Biochemist: One tryptophan stands out on this target, in a loop that leads into a short strand, with helices on either side. The target is an RNA polymerase sigma factor 70 region 4 type 2 domain-containing protein from Pseudomonadota, and the binder is a 78-residue minibinder.
Target sequence: MPDSTSNPELIGALALHYDDLVAYIRRRFQGSQFAREVVHDVCVQLLEKPPQQPVKLPFAFLRKVSFNKAIDRRRADNSRAALIDYTADVPDWHVHDLDGAASLDFEQQLHALLAIIDSLPARARQVFLLHRIHGMPQKEIATELGISLNMVTQHFSRAMHTIARQWEPARRALATP
Starting binder, the first parent sequence: MTEEEKLKILGYLAVDEYLSLFYPGISFENIEEIILLKSDDPNILPFIAVVKDSEGNIREFEFLFNEKTKRVAWREIK

A model of the two together, with the target as the first chain:
């Protein structure tokens, strides 16, 4: 008898949403066989090695893992039309065209945001990039940088406060006609 | 800053600029993850944005961003 403690909610979500996950992948990638293989691989992987913590949103989690698996398998197969086919088959896209002035404002916004991030104190910037951009958990950041978790939390809060305080006014000023 | 880091920050900006117009309560702070996707077109940045709305629900959006023209297309992944 297997001794692993499986998340009952995750197992239930797999059983309930298997066909929905296959349809989700099929809509994004051509090939019903491909979609079934992707979802099957994900299900086998998660059943054999369940997440160590309960998953709050099982279906959203399963979609994310399945989508990432599909990208990895398509990349290995080296089919070059996958993204184009993906968008051509789904008519529910929102599309927004920027004219020349709006395009210039977007470039200015990007530069302003990068400048704010560059202006952060070095440790706060480092923590922000590791946590927000690279997805590293704060506990791992503490180990990597050789500082306490409390210090990581403080650096991250300082970074987010500085960005929020400076970005919203800068964005508003650049976007106002 | 590396090119990957800059591309993810560009993705954050695109999400903040366009999603906030349609989904009140989504801002820079609500973006949980930007997942860069492979593209054969060097001007197209495809990515998945994972956001947490004001009610704490995780929502996922797929973006195609043209870095040259700044044209954007997106949809919610359900």
The tryptophan is the target's W93. What does the binder put around it?

Structural biologist: Its fourth strand pairs with the target's H94 and H96, and A73 and R75 of the binder pack on W93. Its first helix lies against greasy target residues such as L110, L114 and I133. None of this is measured: the structures, and every effect on binding, come from a prediction model's own assessment of the interface.

Biochemist: Start beside that tryptophan, on the binder's fourth strand. What does R to K at position 75 do?

Structural biologist: The candidate comes out level with the parent sequence, which stays as it is. R75 packs on the target's Y86 and W93 and forms a salt bridge with D92; K75 keeps only the W93 contact. Both side chains are positively charged, so the prediction seems to need little more here than a long, basic residue resting on W93.

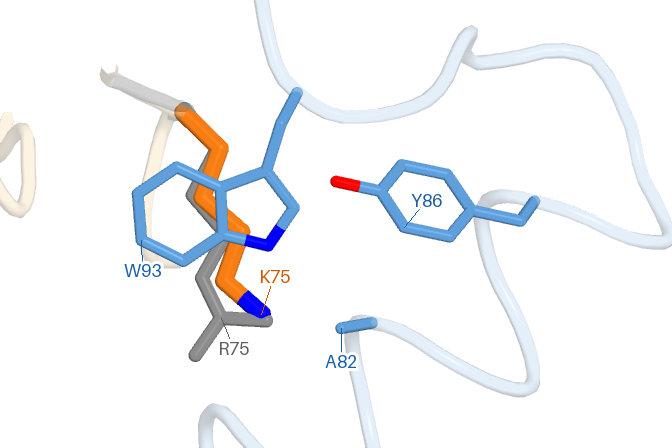
The R75K mutation, with the old side chain in gray, the new one in orange and the target's A82, Y86 and W93 in blue. Only one of the repeated predictions is pictured each time, with dashes for its possible hydrogen bonds; the description keeps to bonds found in a majority of the models.

Biochemist: Now the first helix: L to K at position 10.

Structural biologist: This candidate is expected to be a much stronger binder, so K10 is carried forward. L10 packs on the target's L110 alone, while K10 packs on both F106 and L110. Lysine's longer chain probably helps it reach the second residue. The pose also shifts, and E17 of the binder gains an H-bond to the target's Q109, so the gain may not belong to the new side chain's contacts alone.

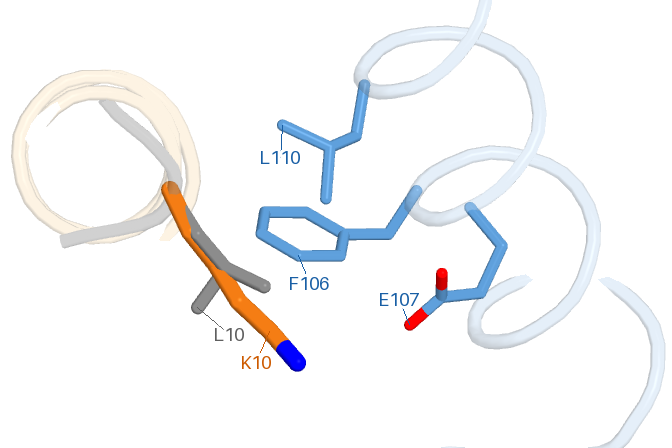
The L10K mutation, with the target's F106, E107 and L110.

Biochemist: With K10 in the parent sequence, take two mutations together: S to A at position 20, on the first helix, and V to Y at position 51, on the second strand.

Structural biologist: No real difference is predicted, and neither mutation is kept. Neither position has a steady target contact before or after. E17 of the binder loses its contacts with the target's F106 and Q109, yet the overall prediction hardly moves.

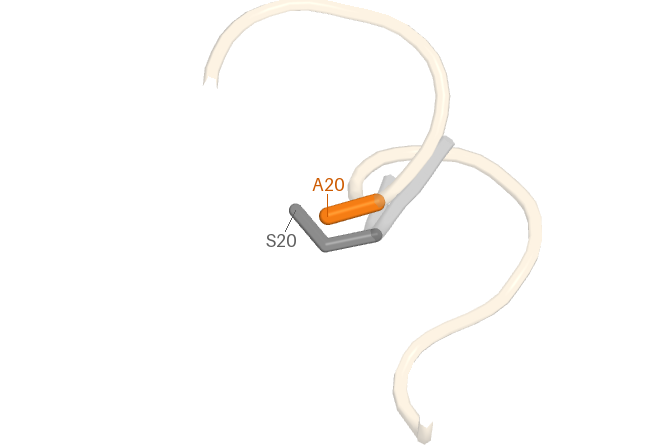
The S20A mutation, with no target residue close enough to be drawn.

Biochemist: On the third strand, what about L to K at position 64?

Structural biologist: It ties with the parent sequence, which is retained. L64 packs on the target's W93; K64 does too, and adds packing and an H-bond to Y86. The pose shifts, and W74 of the binder no longer packs on the target's H96. The new contacts may simply be offset by that loss.

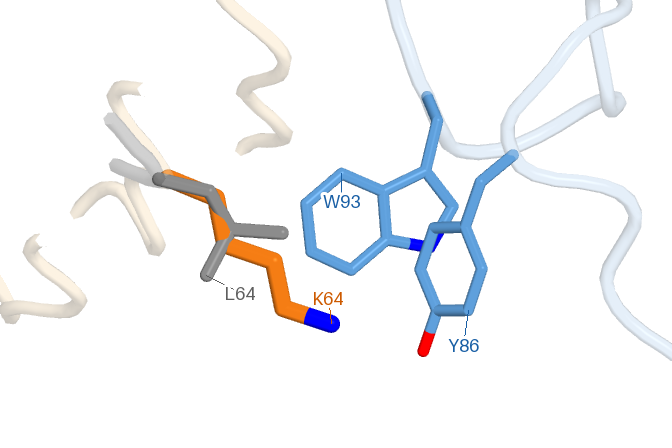
The L64K mutation, with the target's Y86 and W93.

Biochemist: Next, a pair outside the strands: M to K at position 1, at the start of the chain, and Y to L at position 23, in a loop.

Structural biologist: The pair comes out behind in the prediction and is dropped. M1 packs on the target's L114, I117 and L129. K1 keeps L114 and gains a salt bridge with D118. One charge pair may not repay the greasy contacts given up. Position 23 has no steady target contact either way, but its share can't be separated out.

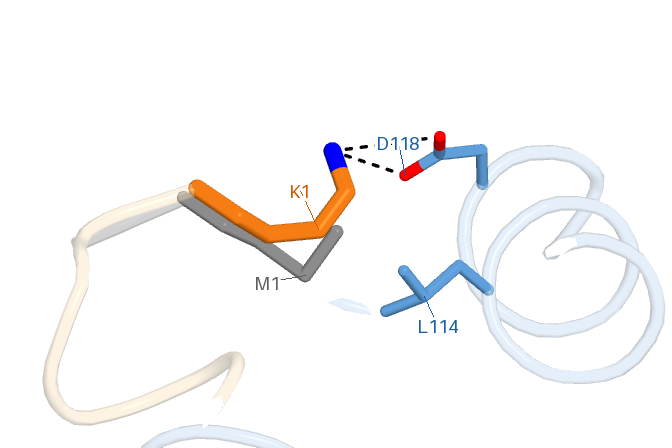
The M1K mutation, with the target's L114 and D118.

Biochemist: Back on the first helix: E to I at position 5.

Structural biologist: A much weaker binder is expected, and E5 stays. It packs on the target's L129, I133 and H134, and forms an H-bond to H134. With I5 the model doesn't settle on a trustworthy arrangement, so its new contacts can't be read. Isoleucine has no polar group with which to replace that H-bond, which is a plausible part of the loss.

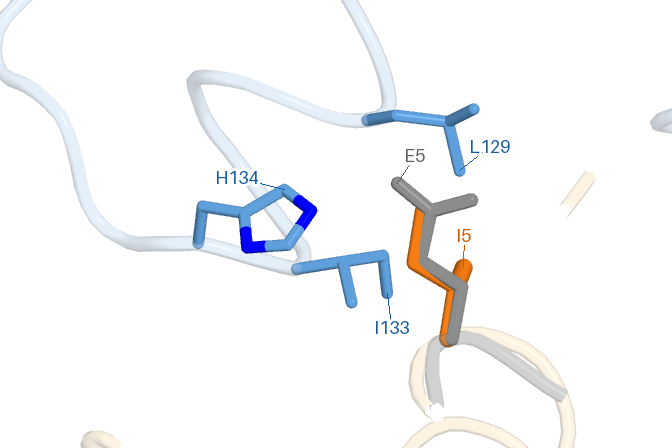
The E5I mutation, with the target's L129, I133 and H134.

Biochemist: Return to the fourth strand, next to W93: A to Y at position 73.

Structural biologist: The prediction puts it on a par with the parent sequence, so A73 remains. The alanine packs on the target's W93, and the tyrosine reaches V95 as well. The pose shifts, and W74 of the binder exchanges packing on the target's H96 for an H-bond to it. Extra size alone doesn't appear to buy an advantage.

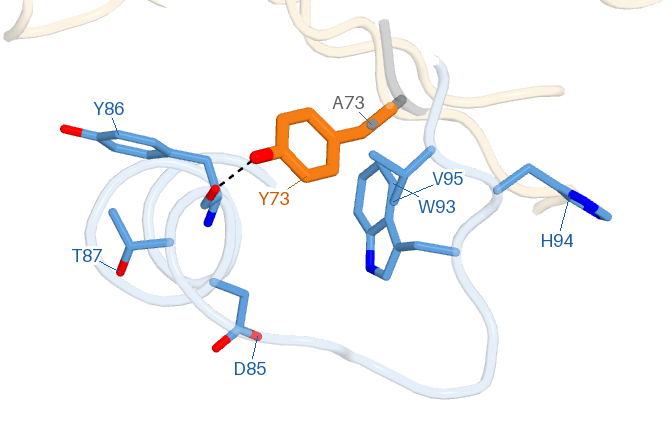
The A73Y mutation, with the target's D85, Y86, T87, W93, H94 and V95.

Biochemist: Another pair: E to I at position 17, on the first helix, and E to K at position 29, in a loop.

Structural biologist: Little changes in the prediction, and the parent sequence holds. E17 packs on the target's F106 and has an H-bond to Q109; I17 keeps only the packing. Position 29 makes just marginal contact, near the target's R132 at first and near R132 and M160 afterwards. The lost H-bond may be offset elsewhere, as D16 of the binder gains one to the target's W167.

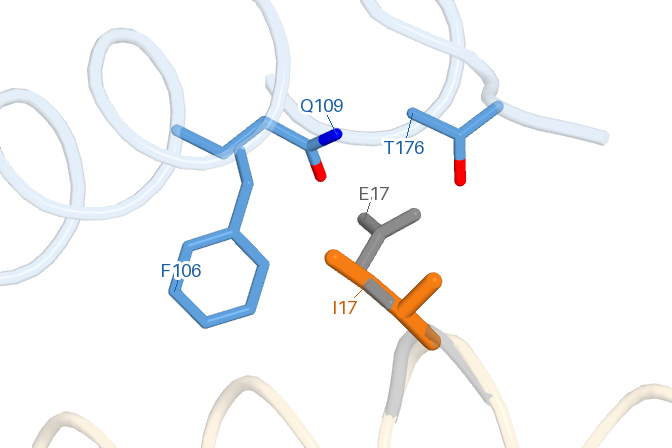
The E17I mutation, with the target's F106, Q109 and T176.

Biochemist: Position 73 again, this time A to K.

Structural biologist: This candidate is also predicted to match the parent sequence, and A73 is kept. K73 packs on the target's W93 and V95, just as the tyrosine does. The pose shifts, and E17 of the binder loses F106. A positive charge seems to be tolerated here without being rewarded.

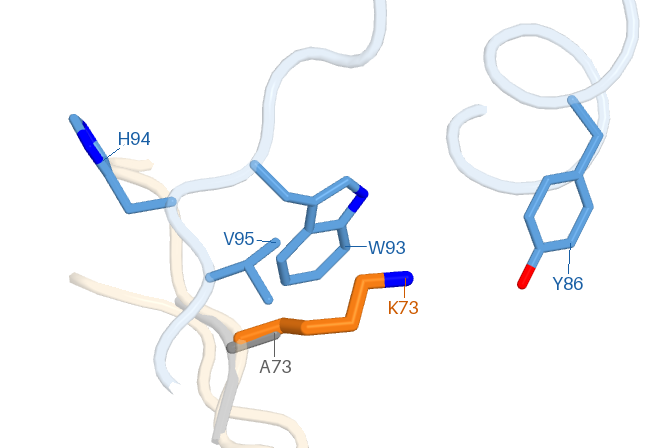
The A73K mutation, with the target's Y86, W93, H94 and V95.

Biochemist: And A to F at position 73, together with L to K at position 21 on the first helix?

Structural biologist: The pair comes out ahead in the prediction, so K21 and F73 both join the parent sequence. F73 packs on the target's I84, W93 and V95, where alanine touches only W93. A side chain both greasy and aromatic plausibly suits that pocket better than tyrosine or lysine. Still, K21 could contribute despite having no steady target contact, and K10 of the binder gains a salt bridge with the target's E107 as the pose shifts.

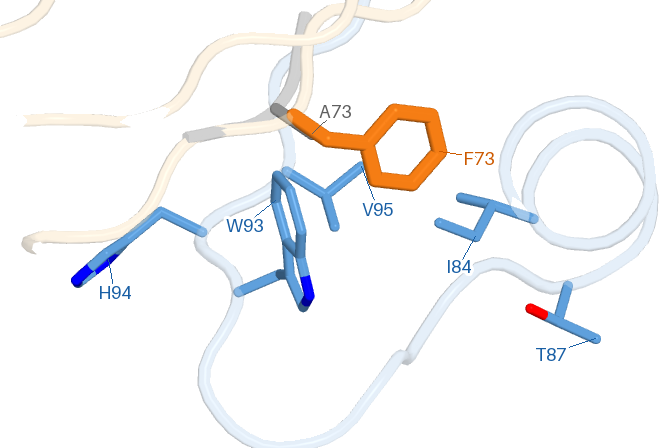
The A73F mutation, with the target's I84, T87, W93, H94 and V95.

Biochemist: From this new parent sequence, try K to L at position 10 with E to V at position 60, on the third strand.

Structural biologist: A far weaker binder is expected, and both mutations are rejected. K10 packs on the target's F106 and L110 and pairs with E107; L10 keeps only L110. E60 barely meets the target's F67, whereas V60 packs on R28. Losing the charge pair is a likely factor, and L to K at position 10 was favorable by itself, but E60V may add to the damage.

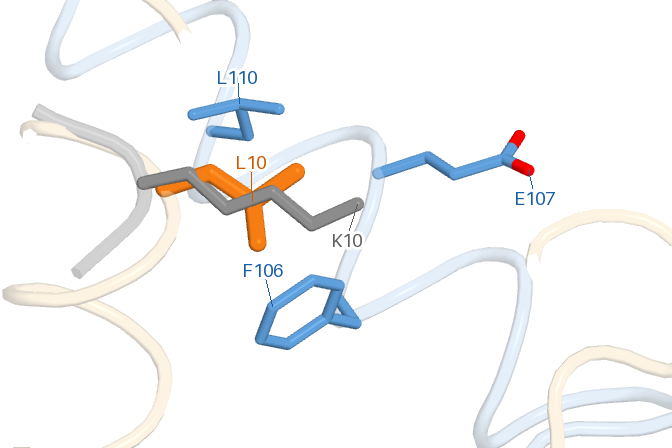
The K10L mutation, with the target's F106, E107 and L110.

Biochemist: What of Y to E at position 18, near the end of the first helix, with K to R at position 38, in a loop?

Structural biologist: The two together leave the prediction essentially unchanged, so neither is adopted. Y18 packs on the target's H96, L98 and F106; E18 keeps H96, now with an H-bond, and loses the other two. R38 replaces packing on the target's R75 with contacts to N68 and I71 and a salt bridge with D72. Gains at one site may be masking losses at the other.

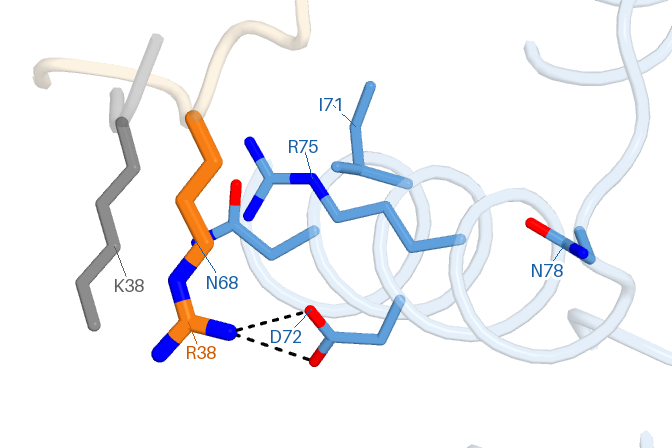
The K38R mutation, with the target's N68, I71, D72, R75 and N78.

Biochemist: Two more on the first helix: K to Q at position 8 and D to L at position 16.

Structural biologist: Together they are expected to give a stronger binder, and Q8 and L16 are carried forward. K8 packs on the target's I133; Q8 does the same and adds an H-bond to its backbone. D16 has a salt bridge with the target's R171, which L16 exchanges for packing on W167. Leucine is a reasonable match for that greasy surface, though the prediction doesn't show which mutation matters more.

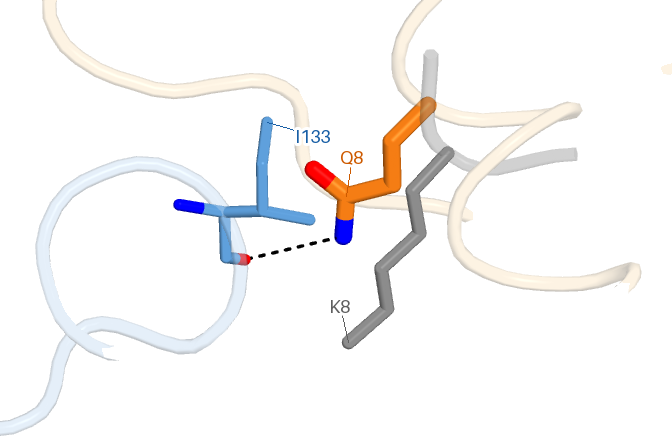
The K8Q mutation, with the target's I133.

Biochemist: In this parent sequence, what does E to I at position 17 do alone?

Structural biologist: It falls behind in the prediction, and E17 stays. The glutamate packs on the target's Q109, the isoleucine on F106. A polar side chain may suit Q109 better. The same mutation came out level when paired with E29K in an earlier parent sequence, so its cost seems to depend on context.

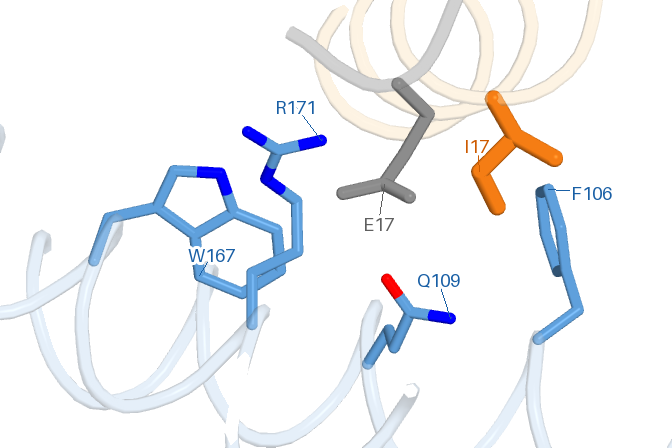
The E17I mutation, with the target's F106, Q109, W167 and R171.

Biochemist: And L to P at position 36, on the first strand?

Structural biologist: A weaker binder is predicted, and L36 is retained. Direct contacts don't explain it: L36 is only marginally near the target's N68, and P36 near K64. Proline often disturbs strands, which might be why F28 of the binder loses the target's L113.

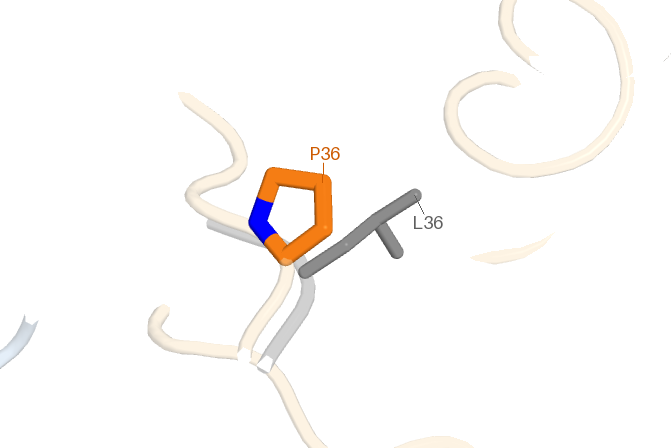
The L36P mutation, with no target residue close enough to be drawn.

Biochemist: Which sequence does that leave as the overall best?

Structural biologist: The parent sequence carrying Q8, K10, L16, K21 and F73, predicted to bind far better than the starting one.
Overall best binder: MTEEEKLQIKGYLAVLEYLSKFYPGISFENIEEIILLKSDDPNILPFIAVVKDSEGNIREFEFLFNEKTKRVFWREIK

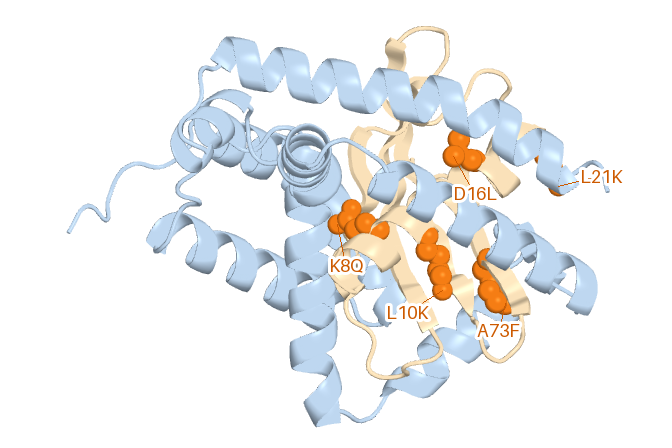
The whole final complex, with the target in pale blue, the binder in pale orange and the side chains that differ from the start as orange spheres.

Biochemist: So what does this target want from a binder?

Structural biologist: On the first helix, the predictions favor a lysine at position 10, facing the target's F106, E107 and L110, and this is the best-supported lesson. They favor keeping E5 by H134, and E17 by Q109 in the final context. Q8 and L16 look good as a pair, against I133 and W167.

On the strands, they favor phenylalanine at position 73, against I84, W93 and V95, with the caveat that it arrived alongside K21. Positions 64 and 75 look more forgiving: leucine or lysine serves at 64, arginine or lysine at 75.

What the predictions advise against is isoleucine at position 5 or 17, and proline at 36. They also disfavor leucine at position 10, and lysine at position 1 when it comes with L23. Whether any of these candidates truly binds is unknown.